The target is bacterial arsenate reductase.

Target sequence: MPLTVTLYHNNRCSKSRAALSLLQVRGVKTKVVDYLHSPPSFDELQSIFEKLGAESPRVMMRVKDDLYCELGLDNPDLSNDDLLRAVAEHPKLLERPIVVSGDKAAIGRPLENIEALL

Starting nanobody, numbered sequentially along its chain: QVQLQESGGGLVQAGGSLRLSCAASGHISDFFDIGWFRQAPGKEREFVGAIYWRIDSPSYADSVKDRFTISRDNAKNTVYLEMNNLKPEDTAVYYCAAEPEDSDGDYDYYDYYYWGQGTQVTVSS

The predicted pose of the binder on its target:
Amino acid sequence: MPLTVTLYHNNRCSKSRAALSLLQVRGVKTKVVDYLHSPPSFDELQSIFEKLGAESPRVMMRVKDDLYCELGLDNPDLSNDDLLRAVAEHPKLLERPIVVSGDKAAIGRPLENIEALL
Amino acid sequence: QVQLQESGGGLVQAGGSLRLSCAASGHISDFFDIGWFRQAPGKEREFVGAIYWRIDSPSYADSVKDRFTISRDNAKNTVYLEMNNLKPEDTAVYYCAAEPEDSDGDYDYYDYYYWGQGTQVTVSS
Repeated sequence: MPLTVTLYHNNRCSKSRAALSLLQVRGVKTKVVDYLHSPPSFDELQSIFEKLGAESPRVMMRVKDDLYCELGLDNPDLSNDDLLRAVAEHPKLLERPIVVSGDKAAIGRPLENIEALL
Repeated sequence: QVQLQESGGGLVQAGGSLRLSCAASGHISDFFDIGWFRQAPGKEREFVGAIYWRIDSPSYADSVKDRFTISRDNAKNTVYLEMNNLKPEDTAVYYCAAEPEDSDGDYDYYDYYYWGQGTQVTVSS
């Protein structure tokens, strides 16, 4: 039975390209989402966050990006929903690559996190 | 520190082949991803292909897929770009670039930390 995963991808990002290459080498059927041009909705981001099993949406955010700082997203009083809405409004804030497989997700930093899902 | 030197460029007829080399100071196979980029006059630098330290399967731009092959020789700290069935549209300065596997990886192809000076490839019609 083929395993189909979803890859949130930016082809200009070397780490995202490495994840796509890994999935192709492993023969994994992959739905590629160009998240900058097809931005995930707030509900979609909540689903990813739940599947990551992390304590904060900050794990799925580019916290070193200038926009993250400009928007004041390091404020510890922000709720999880506040952070996820910021990503929905500003898709460039999404950390990449992210792979979703069934009820689990992984961020390919390092790439071994994706290997562990497969 | 990583220093990169491209070689192997030149003038070739359409349909011909060239092999470019990217020699690195340091052991590029352990922690560095290597990319090949090209820039034609008056155009933006564009991605050609990349090889990853964790994966033996390189990635390629659609325009060069099935014509170009990337390989590496870890003993020589060298990455190769085999270019076959060259077209005039492949005329450009070719650059190799390197970044640590754990780098942030920005939107911009400039997210590679180290760049070679480039080697000219000219394909005559």

All structures and binding changes described here are computational predictions, not experimental observations.

## Step 1: Y52D, E101T

Y52D replaces a CDR2 tyrosine resting on target R17, A18 and S21, and E101T a CDR3 glutamate with a backbone hydrogen bond to target K15. In this model, the pair appears to leave the nanobody far worse at binding, and the starting design remains the running best. No reliable pose emerges, possibly because aspartate cannot cover the helical surface as the ring does.

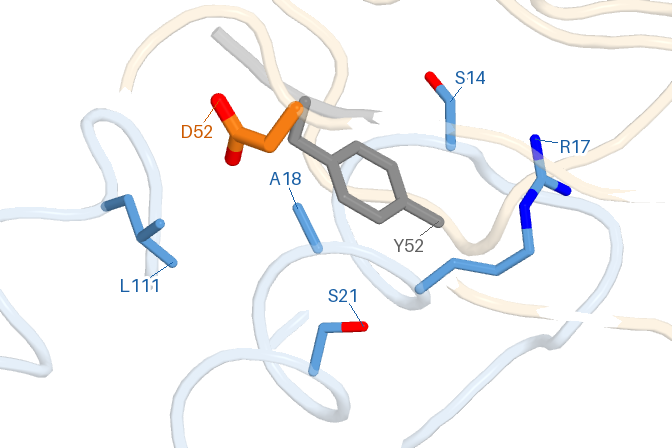
Y52D overlaid on the earlier pose near target R17, A18 and S21, with the old side chain gray, the new one orange and target residues blue. Each close-up shows one of several predicted models, with close polar atoms joined by dashes; the discussion ignores those that don't recur across predictions.

## Step 2: I55L, S59N

In CDR2, I55L alters a residue contacting target A18, S21, L22, V25 and L111, and S59N one grazing target R17 and S21. With these mutations, predicted affinity rises, and the variant becomes the running best. L55 keeps target L22 and V25, while N59 hydrogen-bonds to target S21 and the R17 backbone. Binder D33 gains a salt bridge to R17. The added polar contacts may explain the gain, though neither mutation is tested alone.

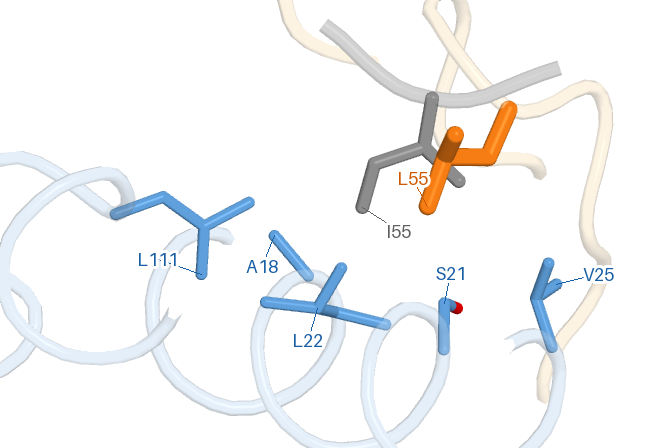
I55L beside target L22, V25 and L111.

## Step 3: Y52S, G105A

Y52S removes the ring lying against target A18, S21 and L111, and G105A enlarges a CDR3 glycine skimming target R109. Together they yield a far looser predicted binder and are discarded. The variant cannot be placed with confidence. Lost packing and a restricted loop backbone are both plausible causes.

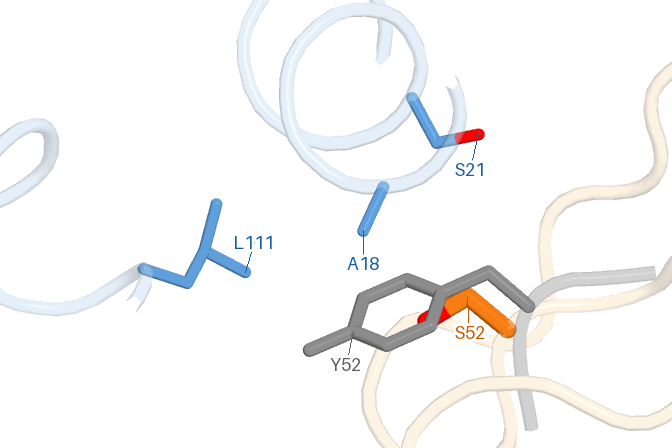
Y52S beside target A18, S21 and L111.

## Step 4: Y52W, S57L

Y52W enlarges that same ring, and S57L replaces a CDR2 serine hydrogen-bonded to target S21. Modelled binding appears no better or worse, so the running best stands. In a shifted pose, W52 contacts target A18 and L111, and L57 covers target S21, L22 and V25. This packing may be offset by losses elsewhere, including binder L55's contact with L22.

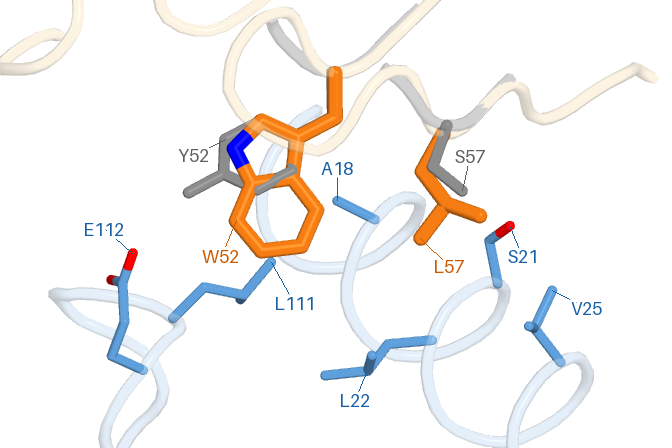
Y52W and S57L near target A18, S21, V25 and L111, with the old binder overlaid on the new pose.

## Step 5: F32L, Y109S

F32L changes a CDR1 ring seated on target S14, K15 and A18, and Y109S a CDR3 ring against target R12. With both, computed affinity falls, and neither is kept. Neither smaller side chain holds a steady contact, suggesting that they lack the reach of the aromatics.

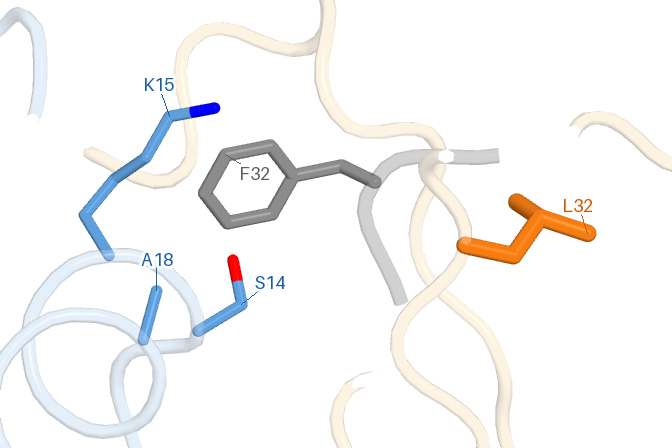
F32L beside target S14, K15 and A18.

## Step 6: R54Y, D104W, D108Q

R54Y replaces a CDR2 arginine salt-bridged to target E112 and E115. In CDR3, D104W and D108Q replace aspartates that respectively graze target K64 and sit near the like-charged target D65. The combination yields a far looser binder in the model and is dropped. No dependable pose is found; lost charge pairing or the bulky tryptophan may be responsible.

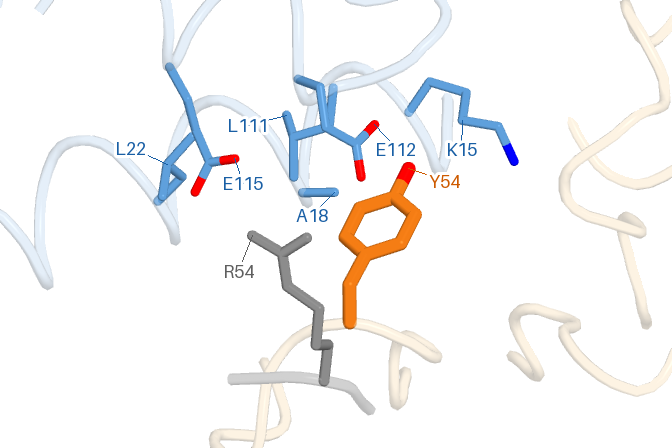
R54Y near target L111, E112 and E115.

## Step 7: L55T, Y107D

L55T changes the leucine against target L22 and V25, and Y107D a CDR3 tyrosine brushing target R12, R62 and R96. In this model, the pair appears to weaken binding and is not retained. T55 hydrogen-bonds to target S21 and keeps V25 but leaves L22, while D107 scarcely reaches target R96. The new hydrogen bond may not repay the lost hydrophobic contact.

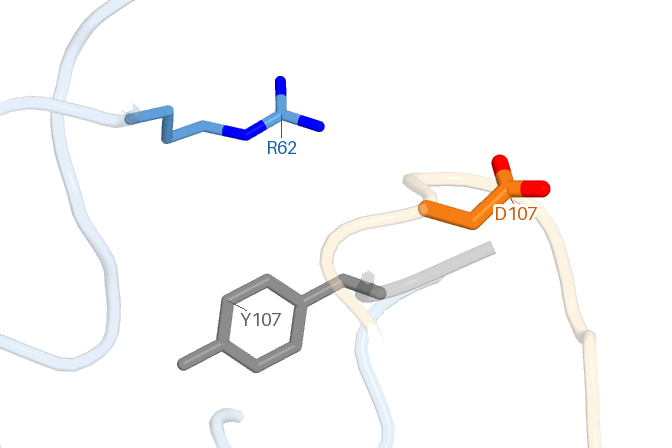
Y107D near target R62, with the old binder overlaid on the new pose.

## Step 8: F32E, Y52K, Y107H

F32E and Y52K put charges in place of rings that together cover target S14, K15, A18, S21 and L111, while Y107H alters the tyrosine skimming the target's arginines. Predicted affinity falls sharply, leaving the running best unchanged. No credible pose results, perhaps because burying charges near target A18 and L111 is costly.

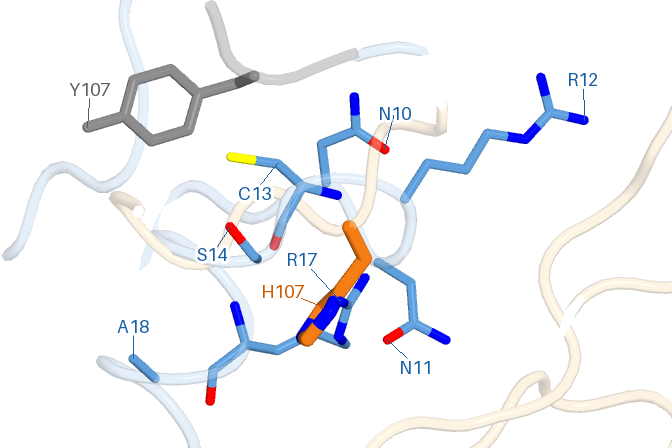
Y107H overlaid on the earlier pose, with target N10, R12 and S14.

## Step 9: D33A, S57V, N59S

D33A removes the CDR1 aspartate paired with target R17. S57V and N59S replace residues hydrogen-bonded to target S21 and, for N59, also R17. The set yields a predicted binder equivalent to the running best and is not adopted. The pose shifts: A33 disengages, V57 rests on target S21 and S59 makes only marginal contact. New CDR3 backbone hydrogen bonds to target K15 and R109 may compensate.

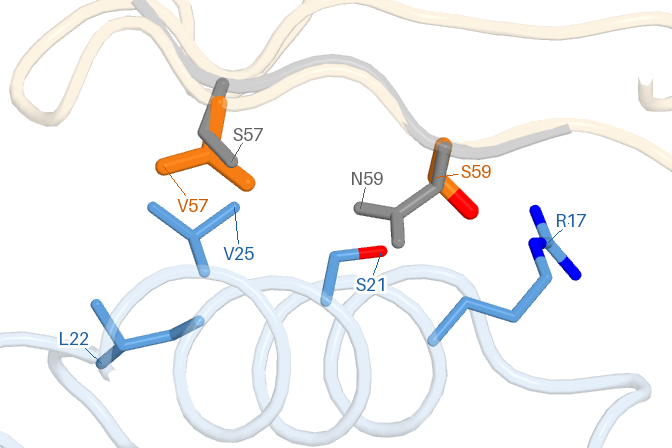
S57V and N59S near target R17, S21 and V25, with the old binder overlaid on the new pose.

## Step 10: Y107V, Y109E

Y107V changes the tyrosine loosely touching target R12, R62 and R96, and Y109E the one packed against target R12. Modelled binding appears about the same, and the running best stays. V107 has no stable contact, while E109 forms a salt bridge with R12, plausibly an even trade for the ring's packing.

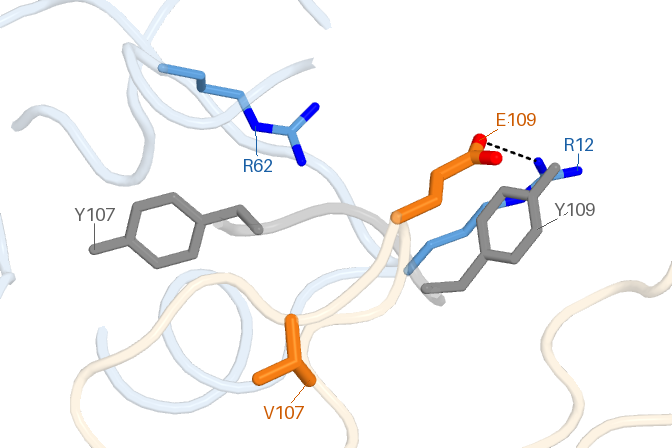
Y107V and Y109E near target R12 and R62, with the old binder overlaid on the new pose.

## Step 11: D33W, L55Y

D33W replaces the partner of target R17, and L55Y the leucine on target L22 and V25. With these aromatics, expected affinity falls, so both are discarded. W33 lies on target S14 without the salt bridge, and Y55 exchanges target V25 for L111. Binder S57 loses its packing on target S21, suggesting that the added bulk disturbs the local fit.

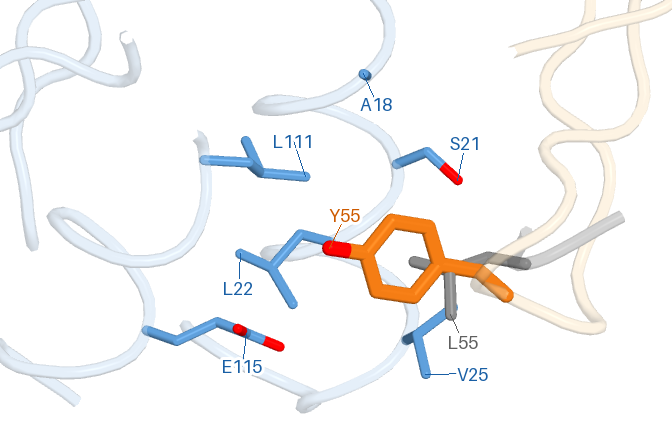
L55Y beside target L22, V25 and L111.

## Step 12: S57V, Y113K

S57V replaces the serine hydrogen-bonded to target S21, and Y113K a CDR3 tyrosine without persistent target contact. The pair yields a far tighter predicted binder, which becomes the running best. V57 rests on S21, and K113 remains unengaged. Elsewhere, binder D106 gains salt bridges to target K64 and R109, although binder E99 loses its bridge to target K15. An indirect adjustment of CDR3 may contribute, since contacts at the mutated positions do not explain the gain.

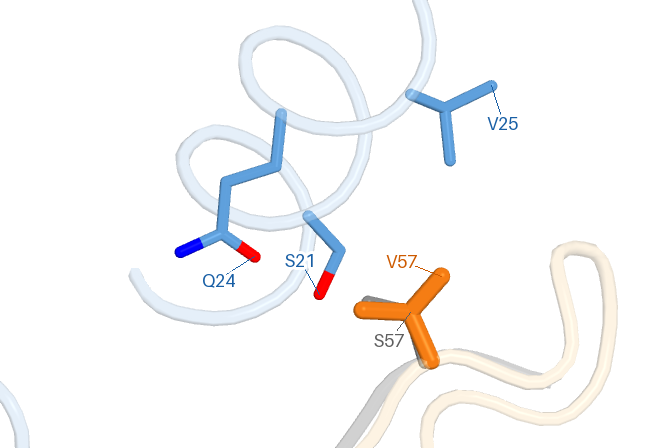
S57V beside target S21, Q24 and V25.

## Step 13: G105D, Y112D

In CDR3, G105D changes a glycine with a backbone hydrogen bond to target R109, and Y112D a tyrosine hydrogen-bonded to target R17. In this model, the mutations appear to leave binding worse and are dropped. Neither aspartate finds a steady partner, and binder D104 loses its backbone bond to R109. Complementary charge seems insufficient without suitable geometry.

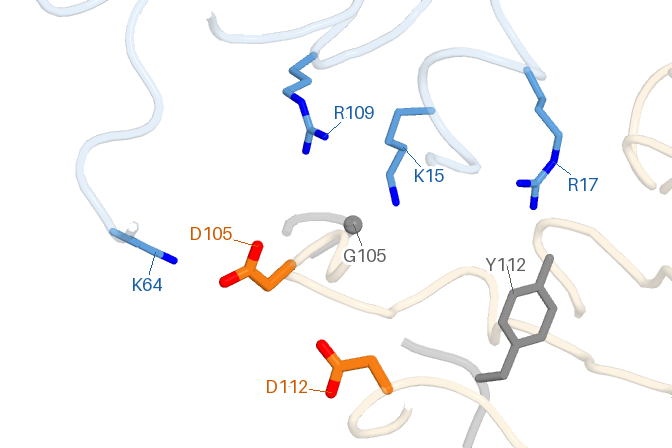
G105D and Y112D near target R17, K64 and R109.

## Step 14: D30S, Y52M, P58A

Y52M replaces the ring on target A18, S21 and L111, while D30S in CDR1 and P58A in CDR2 alter residues lacking stable contacts. With all three, predicted affinity rises, giving a new running best. The pose shifts, with M52 on target A18 and L111 and A58 just reaching target S21. Binder L55 gains target L111 and E112, and binder V57 gains target L22, though binder D33 loses its salt bridge. Flexible methionine may let CDR2 settle more closely, but its effect is not isolated.

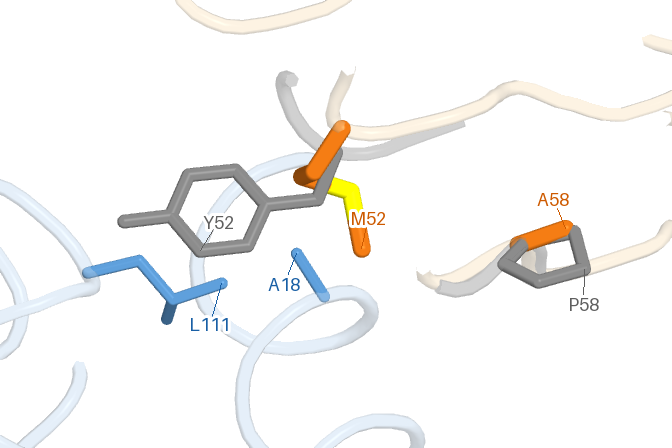
Y52M and P58A with target A18 and L111, the old binder overlaid on the new pose.

## Step 15: M52F, N59S

M52F replaces the methionine on target A18 and L111, and N59S an asparagine now only brushing target R17, A18 and S21. They yield a far looser modelled binder and are rejected. The pose moves, F52 trades target L111 for R17, and binder L55, V57 and E101 lose contacts. A rigid ring may fit this arrangement poorly, although earlier designs accommodate aromatics here and N59S may contribute.

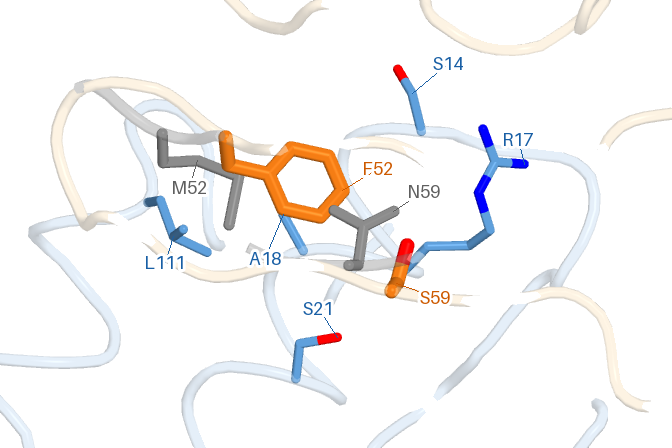
M52F and N59S near target R17, A18, S21 and L111.

## Step 16: F32G, D104M

F32G removes the ring on target K15 and A18. D104M replaces an aspartate now salt-bridged to target R62 and R96, with backbone hydrogen bonds to target R96 and R109. Modelled binding appears far worse, and the running best holds. The variant has no trustworthy pose, plausibly because both aromatic packing and charge pairing are forfeited.

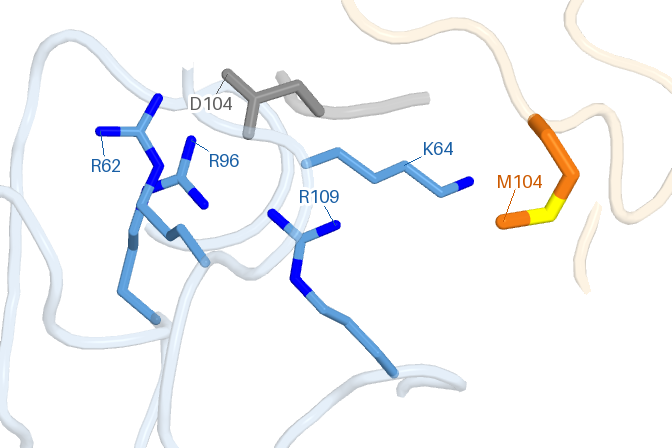
D104M overlaid on the earlier pose near target R62, R96 and R109.

## Step 17: G105R, D106S

G105R changes a glycine now bonded backbone to backbone with target S14. D106S replaces an aspartate salt-bridged to target R62 and R96, with a backbone bond to target R12. Computed affinity falls steeply, and neither mutation is kept. In a shifted pose, R105 pairs with target E95 but presses against the like-charged target R109, while S106 only grazes target K64. A more positive loop probably suits this basic patch poorly.

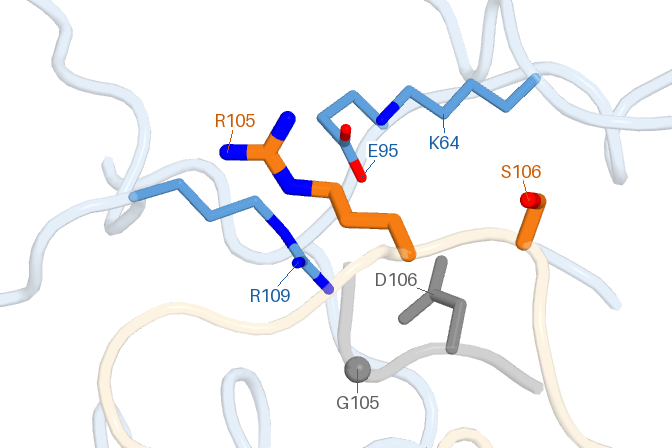
G105R and D106S near target K64, E95 and R109, with the old binder overlaid on the new pose.

## Step 18: R54Y, S103P

R54Y replaces the arginine paired with target E112, and S103P a CDR3 serine hydrogen-bonded to target K15 and R109. The pair yields a far looser predicted binder and is discarded. No convincing pose is obtained. Tyrosine cannot form the salt bridge, and proline lacks both a hydroxyl and a backbone NH, so either could be responsible.

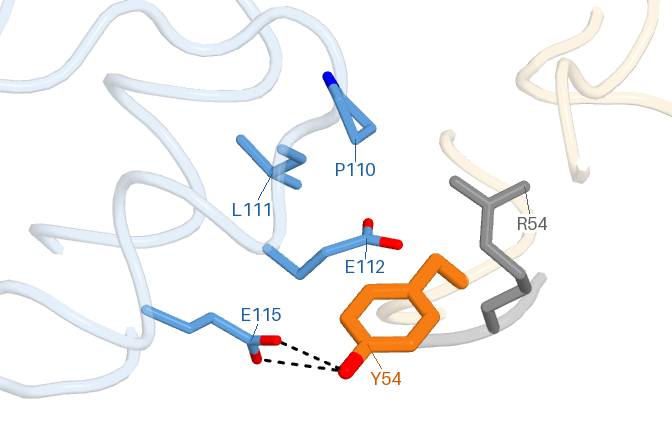
R54Y near target P110, L111, E112 and E115.

## Final design

The overall best is the design from step 14, carrying D30S, Y52M, I55L, S57V, P58A, S59N and Y113K. It is predicted to bind far better than the starting nanobody, with a confidently modelled interface.

Final sequence: QVQLQESGGGLVQAGGSLRLSCAASGHISSFFDIGWFRQAPGKEREFVGAIMWRLDVANYADSVKDRFTISRDNAKNTVYLEMNNLKPEDTAVYYCAAEPEDSDGDYDYYDYKYWGQGTQVTVSS

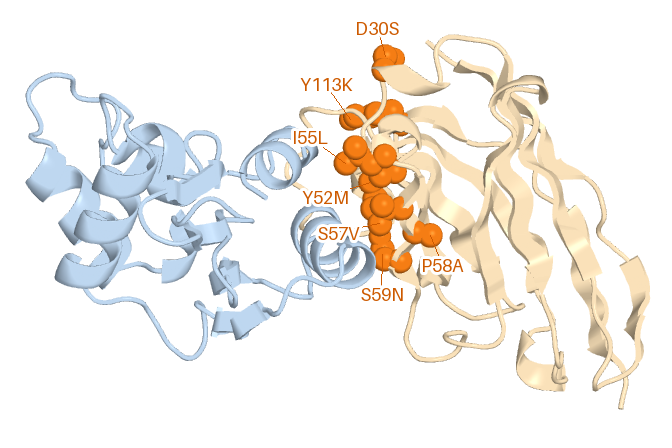
The final complex, with the target pale blue, the binder pale orange and side chains differing from the start as orange spheres.

## What the predictions favor

Against the target's helical surface of A18, L22, V25 and L111, the predictions favor nonpolar side chains: methionine at binder position 52, leucine at 55 and valine at 57. Alongside these, they favor an aromatic F32 on target K15 and A18, and a positive R54 facing target E112.

In CDR3, they favor acidic D104 and D106 against target R62 and R96. Small S103 and G105, together with E99 and E101, supply hydrogen bonds around target S14, K15 and R109.

Because the mutations come in groups, individual liabilities are inferred. The predictions argue against charged or small polar residues at binder position 52, threonine or tyrosine at 55, and removing F32, R54 or the acids at 104 and 106. They also disfavor proline at 103 and any of the side chains tried at 105.